Mutating a minibinder against a SpoIIAA-like protein

The target is a SpoIIAA-like protein from Thermoflexibacteraceae.

Target sequence: MSFTFFDMNNLQVTSNSERIELKNEGGYVYLMIEADKENNWLYYKWRGFLLMEELKKGYNKILEVLESQKLQRALADHANIVGPWNEANEWLVNEWTPRANKLGLKYLAINTAGDLFSNISLELFLINNKNSYYTTQVFDTLEEAKSWLRKVS

Starting binder sequence: MDKKLVDKLLKLGDRAEEAYKKGELKTPRDWKPYYPEGNKLYKEASPKEKPVIYKLGRLLIEATDDPEKFKEFKKVVKEYAQ

Modelled complex:
């Protein structure tokens, strides 16, 4: 089923049945979300230097898609993140993770960034994210992350 | 640690601290010019050097909220240089 989602606060958001792109005011795509119908997981890819507002908007959209597509597995692609994002970690631990738990997320595979500061942010998130009901595993390549997600199914 | 790397790290720390004292590093966006240099140093570092540079990167991230981290950054660089 294809859905067109209209976001009154960001007219640059578009969607078909499996794909959403979030853009900043300059038209730069900072998050792409795609339901992978073949593998039955949610793929999302972050890009660039991410502002707090973009992180919150993007993670909330990820929850909406997980819920609407009834997906329990996610593949987070951090390969193109630049710089730290750890200012969002408190919000992720206290707000996002409880909602992800309630929605039934079970497995999150993360493809790491080439960026030192992004990877530090990820490590700090994982250390502090003790109340997750989902299992998180980190990988150096997208193919390793996909292989793991297939196995935990 | 390579003497050239030590010099680069000390200069990076000093530039960041000076910018902080001038009020130029108030938000993570203000730090954007520093991330490419830190990433380059990390990528070029030996396996032995990478953990130290990782620790230094964490100290710089923390410095926005705790300026004593600039002092700790320089201390770590100097200790590793010995």
């Amino acid at each position: 089923m294809s859905f067109t989602f209209f976001d009154m606060n960001n007219l640059q958001v578009t969607s078909n049945s499996e794909r959403i792109e979030l853009k900043n005011e300059g038209g730069y795509v900072y998050l792409m979300i795609e339901a992978d119908k073949e593998n039955n997981w949610l793929y999302y890819k972050w890009r660039g230097f991410l502002l707090m507002e973009e992180l919150k908007k993007g993670y909330n959209k990820i929850l909406e898609v997980l819920e609407s597509q009834k997906l329990q597995r996610a593949l987070a692609d951090h390969a193109n993140i630049v710089g730290p994002w750890n200012e969002a970690n408190e919000w992720l631990v206290n707000e996002w993770t409880p909602r992800a738990n309630k929605l039934g997320l079970k497995y999150l595979a993360i493809n790491t960034a080439g960026d030192l500061f992004s990877n530090i942010s990820l490590e700090l998130f994982l250390i502090n994210n003790k109340n997750s009901y989902y299992t998180t595993q980190v990988f150096d390549t997208l193919e390793e992350a996909k292989s793991w997600l297939r196995k935990v199914s | 640690m390579d003497k050239k790397l030590v010099d680069k790290l000390l200069k990076l720390g000093d530039r960041a601290e000076e910018a902080y004292k001038k009020g130029e590093l108030k938000t993570p966006r203000d730090w954007k010019p520093y991330y490419p240099e830190g990433n380059k140093l990390y990528k070029e570092a030996s396996p032995k050097e990478k953990p130290v540079i990782y620790k230094l990167g964490r100290l710089l991230i923390e410095a926005t909220d705790d300026p004593e981290k600039f002092k700790e950054f320089k201390k770590v660089v100097k200790e590793y240089a010995q």

All structures and outcomes here are computed, not measured, with each effect judged by comparing predicted interfaces.

The first trial changes Arg29 to Met in the binder's second helix and is predicted to improve binding. Arg29 lies against the target's Leu51, whereas Met29 meets the target's Phe49, which the binder's Lys32 stops touching. An uncharged, flexible side chain probably suits these hydrophobic loop residues better than arginine does. This design becomes the running best.

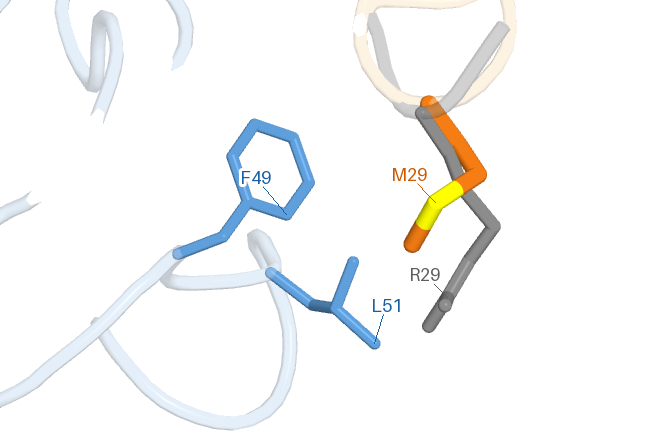
Arg29 to Met near the target's Phe49 and Leu51, with the old side chain in gray, the new one in orange and target residues in blue. In every panel, a dashed line is a polar contact in that particular model; some don't hold up in repeat predictions, and the text doesn't count them.

Ile61 to Ser, in the binder's third helix, is predicted to impair binding severely. Isoleucine rests against the target's Phe117 and Ile120, but with serine the complex cannot be placed reliably. A small polar group likely leaves this hydrophobic surface poorly covered. Ile61 stays.

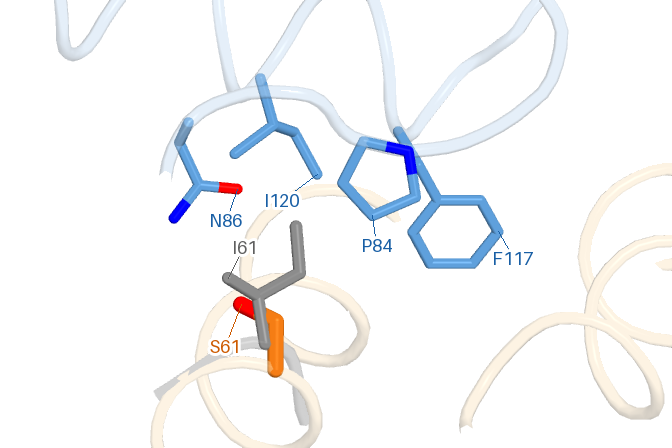
Ile61 to Ser, overlaid on the earlier pose, with the target's Pro84, Asn86, Phe117 and Ile120.

Changing Ile53 to Tyr in the same helix is predicted to impair binding greatly. Either residue only grazes the target's Leu116, yet the binder's Asn39 loses contact with the target's Phe117, and its Arg58 with Ile120. The bulky ring may disturb how the binder's helices sit together. The mutation is dropped.

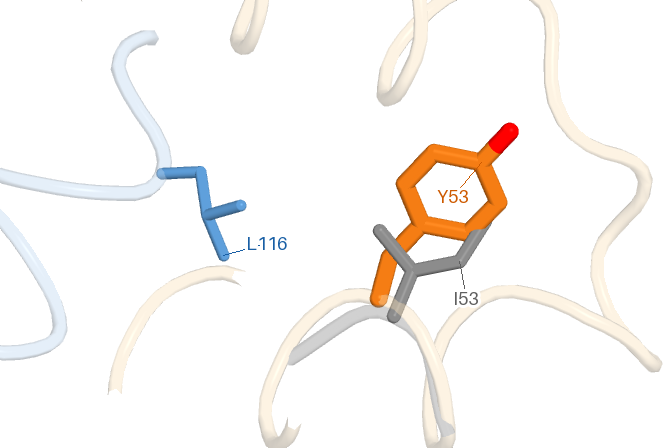
Ile53 to Tyr beside the target's Leu116.

Asn39 to Val, in the second helix, is predicted to impair binding sharply. Asparagine hydrogen-bonds to the target's Asp115 and the backbone of Leu116, while lying against Asp115 and Phe117. Valine's side chain cannot form such bonds, which may be why no dependable binding arrangement emerges. Asn39 is retained.

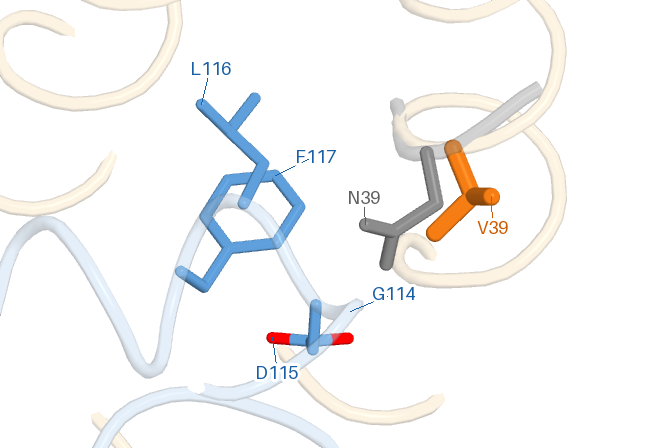
Asn39 to Val, overlaid on the earlier pose, with the target's Gly114, Asp115, Leu116 and Phe117.

Gly13 to Ala, in the first helix, is predicted to improve binding. Neither residue touches the target consistently, although the binder's Lys32 regains its contact with the target's Phe49. Alanine favors helices more than glycine does, so the benefit may come from a steadier binder. Ala13 joins Met29 in the running best.

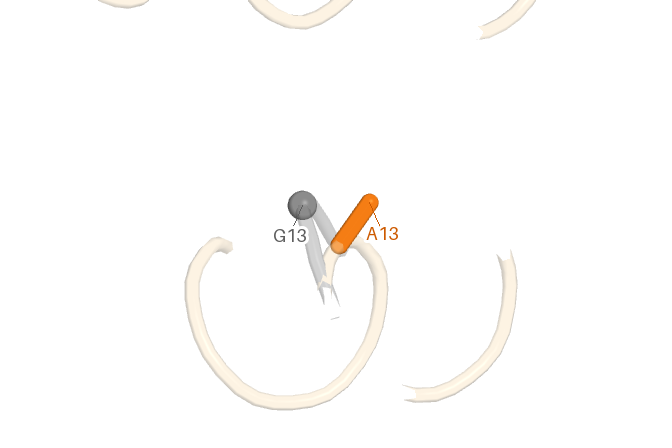
Gly13 to Ala, with no target residue close enough to draw.

With Tyr54 to Arg, in the third helix, the mutation is predicted to impair binding heavily. Tyrosine spans the target's Leu116, Ile120 and Glu123 and hydrogen-bonds to Glu123. Arginine still reaches Leu116 and forms a salt bridge with Glu123, but gives up Ile120. The binder's Ile53 gains contact with Leu116, while its Lys32 and Ile61 lose Phe49 and Pro84, respectively. A charge pair apparently cannot replace the ring's broad hydrophobic contact, and Tyr54 stays.

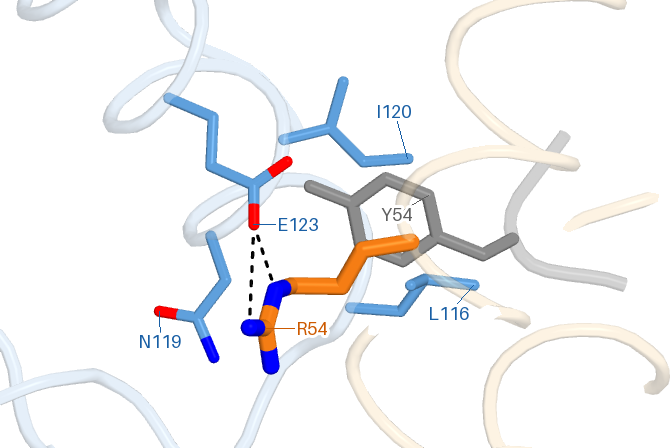
Tyr54 to Arg among the target's Leu116, Asn119, Ile120 and Glu123.

Asn39 to Ala is predicted to impair binding severely, again leaving the placement of the binder uncertain. Alanine is small and suits a helix, so crowding is an unlikely cause. The missing hydrogen bonds to the target's Asp115 and Leu116 backbone would account for both this result and valine's. The running best is unchanged.

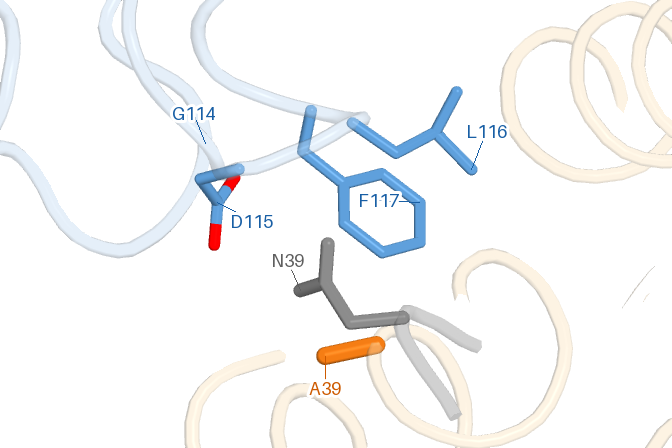
Asn39 to Ala, overlaid on the earlier pose, with the target's Gly114, Asp115, Leu116 and Phe117.

Tyr35 to Phe, in the second helix, is predicted to leave binding about the same. Tyrosine touches the target's Phe49, Gly83, Pro84 and Phe117, of which phenylalanine keeps Pro84 and Phe117. The binder's Met29 also loses Phe49, while its Leu60 reaches Phe117. The hydroxyl seems dispensable, but removing it brings no gain, so Tyr35 remains.

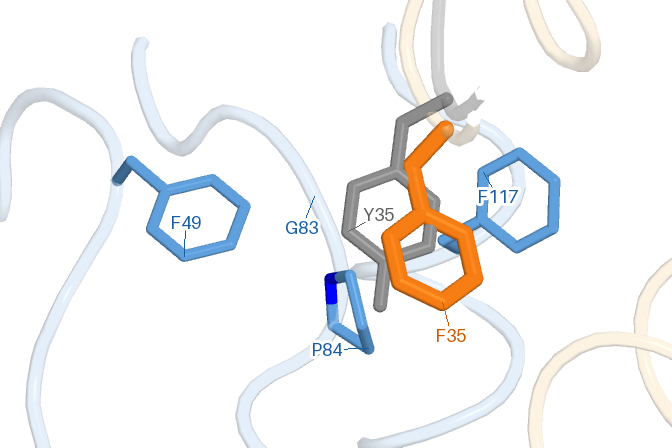
Tyr35 to Phe with the target's Phe49, Gly83, Pro84 and Phe117.

Tyr35 to Leu is likewise predicted to make little difference to binding. Leucine keeps the target's Phe49, Gly83 and Phe117 but not Pro84. The binder's Trp31 now meets Pro84 and Phe117, while its Asn39 loses Phe117. Hydrophobic character seems to matter more here than a ring, perhaps because neighbors can compensate. The mutation is not kept.

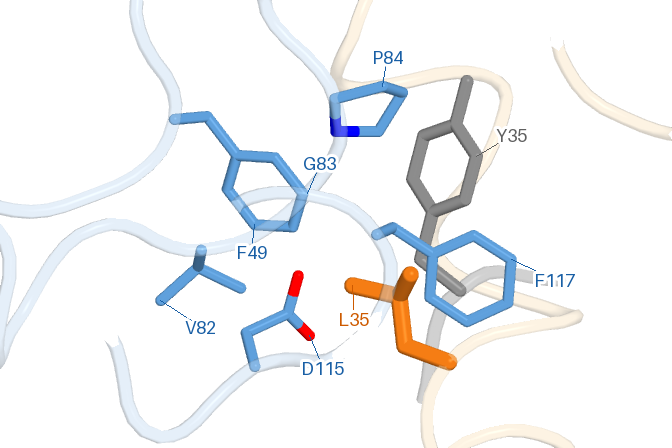
Tyr35 to Leu with the target's Phe49, Val82, Gly83, Pro84, Asp115 and Phe117.

Ile61 to Tyr is predicted to impair binding greatly. In the running best, isoleucine nestles among the target's Pro84, Phe117 and Ile120, whereas the tyrosine variant has no trustworthy bound structure. Taken with serine, this suggests a space that needs a close fit, which a large ring may overfill. Ile61 is retained.

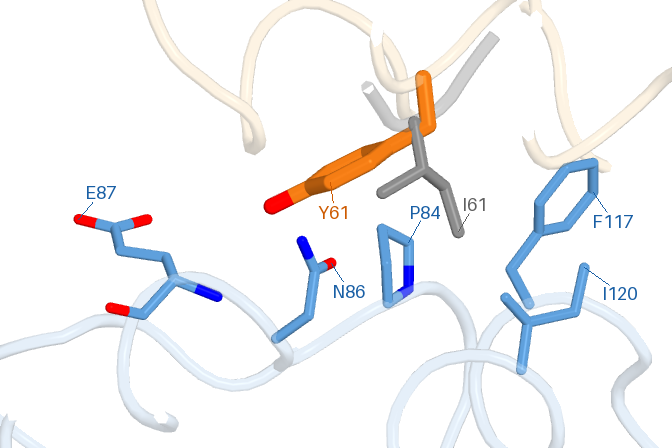
Ile61 to Tyr, overlaid on the earlier pose, with the target's Pro84, Asn86, Glu87, Phe117 and Ile120.

Pro36 to Glu, in the second helix, is predicted to improve binding. Neither residue makes lasting contact with the target. Elsewhere, the binder's Pro28 gains the target's Phe49, Met29 gains Leu51 and Leu60 gains Phe117, while Tyr35 loses Gly83. Proline interrupts a helix's backbone hydrogen bonding, so replacing it may let this helix settle better against the target. Glu36 is carried into the running best.

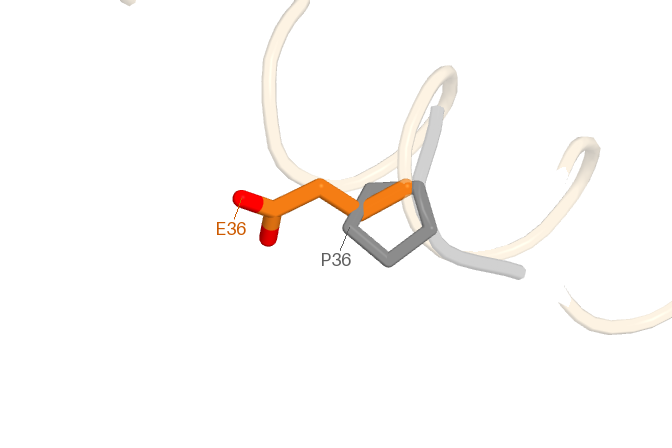
Pro36 to Glu, with no target residue near enough to show.

Ile61 to Phe is predicted to impair binding by a wide margin. The ring keeps the target's Pro84 but trades Phe117 and Ile120 for Asn86 and Leu124. The binder's Tyr35 loses Phe49 and its Asn39 loses Phe117, and a new salt bridge from its Arg58 to the target's Glu123 does not make up the difference. Being hydrophobic is apparently not enough without the right shape. Ile61 stays.

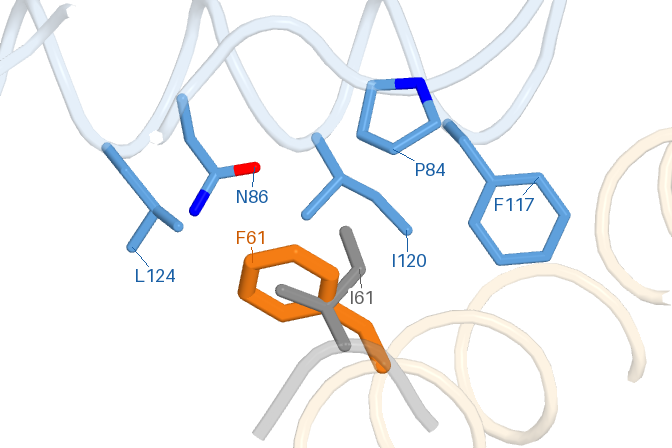
Ile61 to Phe with the target's Pro84, Asn86, Phe117, Ile120 and Leu124.

Lys32 to Tyr, in the second helix, is predicted to leave binding essentially unchanged. Tyrosine keeps lysine's contact with the target's Phe49 and adds Val82, but the binder's Met29 loses Leu51. The gain and loss may offset each other, and the running best keeps Lys32.

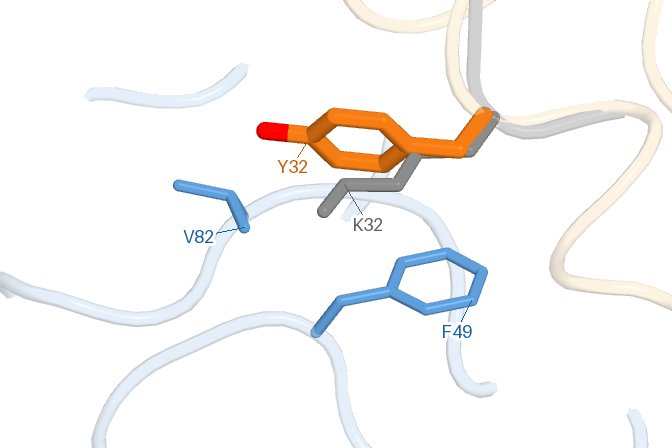
Lys32 to Tyr beside the target's Phe49 and Val82.

Asn39 to Phe is predicted to impair binding drastically, and no reliable complex is obtained. A ring might seem a good partner for the target's Phe117, but it offers none of asparagine's hydrogen bonds to Asp115 and the Leu116 backbone. That shared loss probably matters more than size. The mutation is discarded.

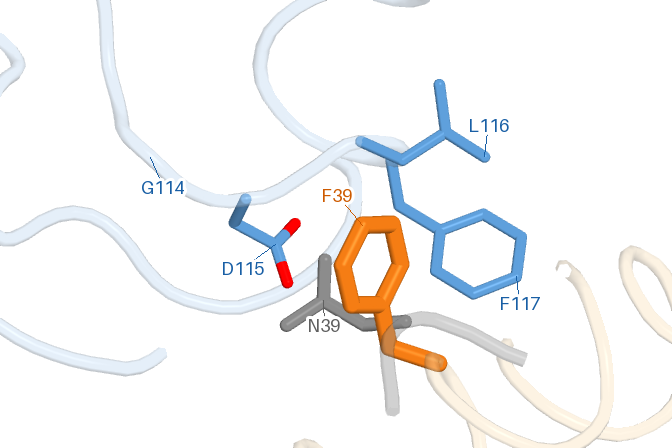
Asn39 to Phe, overlaid on the earlier pose, with the target's Gly114, Asp115, Leu116 and Phe117.

Arg58 to Gln, in the third helix, is predicted to have little effect on binding. In the running best, arginine only brushes the target's Ile120, Glu123 and Leu124, while glutamine rests against Ile120. The positive charge seems to contribute little, despite the acidic Glu123 nearby. Arg58 remains.

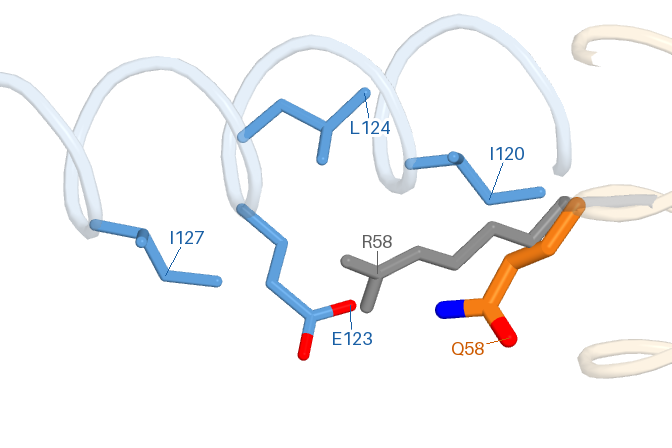
Arg58 to Gln with the target's Ile120, Glu123, Leu124 and Ile127.

Asn39 to Leu is predicted to impair binding severely, with the bound arrangement again unresolved. Leucine is close to asparagine in size and shape but cannot hydrogen-bond through its side chain. This strengthens the inference that the bonds to the target's Asp115 and Leu116 backbone anchor the binder. Asn39 stays.

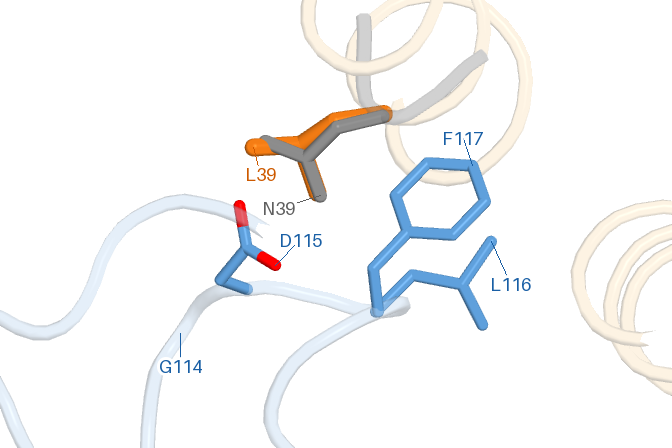
Asn39 to Leu, overlaid on the earlier pose, with the target's Gly114, Asp115, Leu116 and Phe117.

Ile61 to Glu is predicted to impair binding greatly. Glutamate touches the target's Pro84 and hydrogen-bonds to Asn86, but leaves Phe117 and Ile120, and the binder's Asn39 also loses Phe117. A charged group is probably a poor match for this hydrophobic patch, even with a polar partner at its edge. The mutation is rejected.

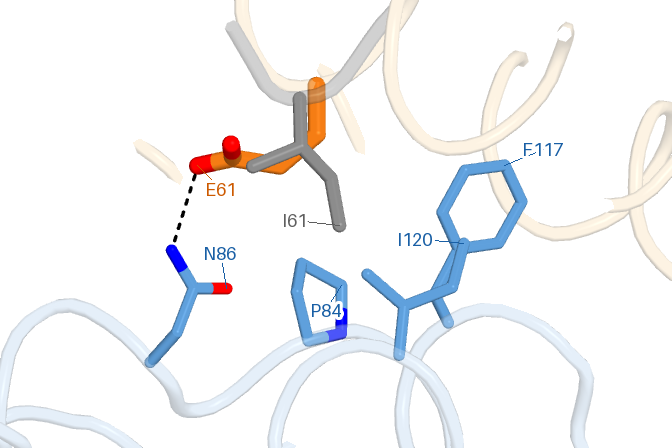
Ile61 to Glu with the target's Pro84, Asn86, Phe117 and Ile120.

For Lys32 to Leu, binding is predicted to stay about the same. Both side chains lie against the target's Phe49. As with tyrosine, this suggests that a stretch of hydrocarbon is enough here and that lysine's charge is optional. The running best is unchanged.

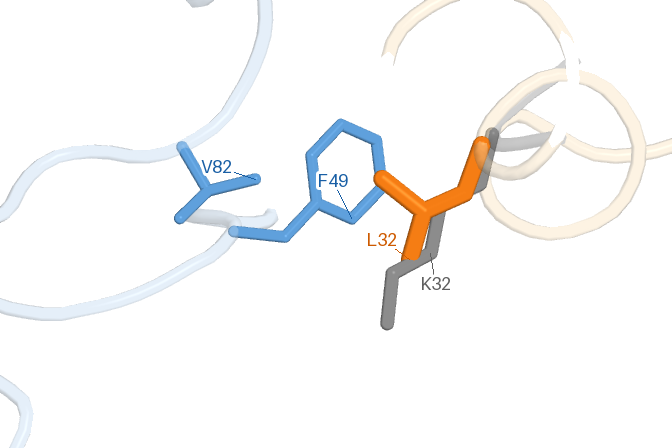
Lys32 to Leu beside the target's Phe49 and Val82.

Tyr42 to Leu, in the second helix, is predicted to impair binding sharply. Leucine preserves the contact with the target's Leu116, which the binder's Ile53 now also meets. However, the binder's Pro28 loses Phe49 and its Tyr54 loses the hydrogen bond to Glu123. The local contact does not explain the drop, and the ring may help hold other residues in position. Tyr42 is retained.

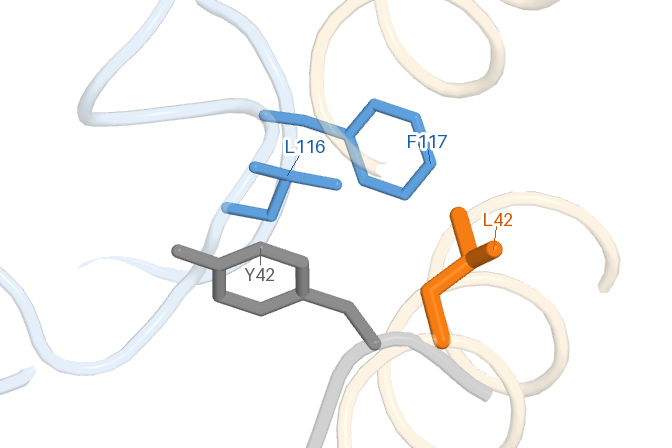
Tyr42 to Leu near the target's Leu116 and Phe117.

The best design overall carries Gly13 to Ala, Arg29 to Met and Pro36 to Glu. It is predicted to bind far better than the starting design, and its interface is modelled with confidence.

Final binder sequence: MDKKLVDKLLKLADRAEEAYKKGELKTPMDWKPYYEEGNKLYKEASPKEKPVIYKLGRLLIEATDDPEKFKEFKKVVKEYAQ

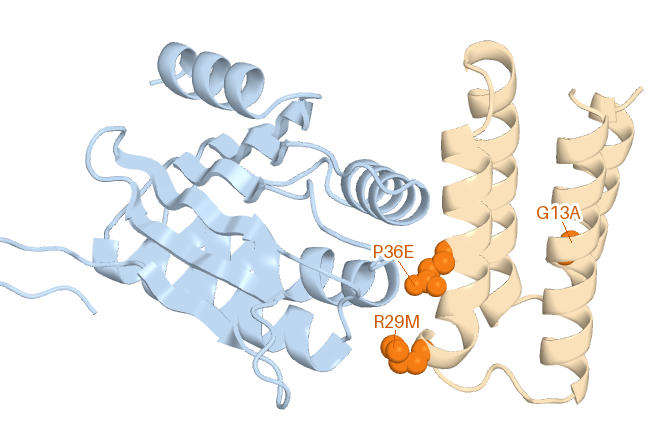
The final complex, with the target in pale blue, the binder in pale orange and the side chains that differ from the start as orange spheres.

The predictions favor a binder that covers the target's hydrophobic surface around Pro84, Leu116, Phe117 and Ile120 and secures it with well-placed hydrogen bonds. Binder position 39 calls for asparagine, bonding to the target's Asp115 and Leu116 backbone. Every nonpolar replacement tried is strongly disfavored, though other polar ones are untested. Position 61 calls for isoleucine's compact hydrophobic shape against Pro84, Phe117 and Ile120, rather than a small polar, charged or aromatic side chain. Tyrosine is favored over leucine at 42, beside Leu116. It is also favored over arginine at 54, where in the final design it covers Leu116 and Ile120 and hydrogen-bonds to Glu123 and the Asn119 backbone.

Toward the target's Phe49 and Leu51, the predictions prefer methionine to arginine at binder position 29. They tolerate phenylalanine or leucine at 35 and tyrosine or leucine at 32, as well as glutamine at 58 near the target's Ile120. Away from direct contact, they favor helix-friendly residues over glycine at 13 and proline at 36. They argue against a bulky tyrosine at 53, and against accepting a new salt bridge or hydrogen bond at the cost of the central hydrophobic fit.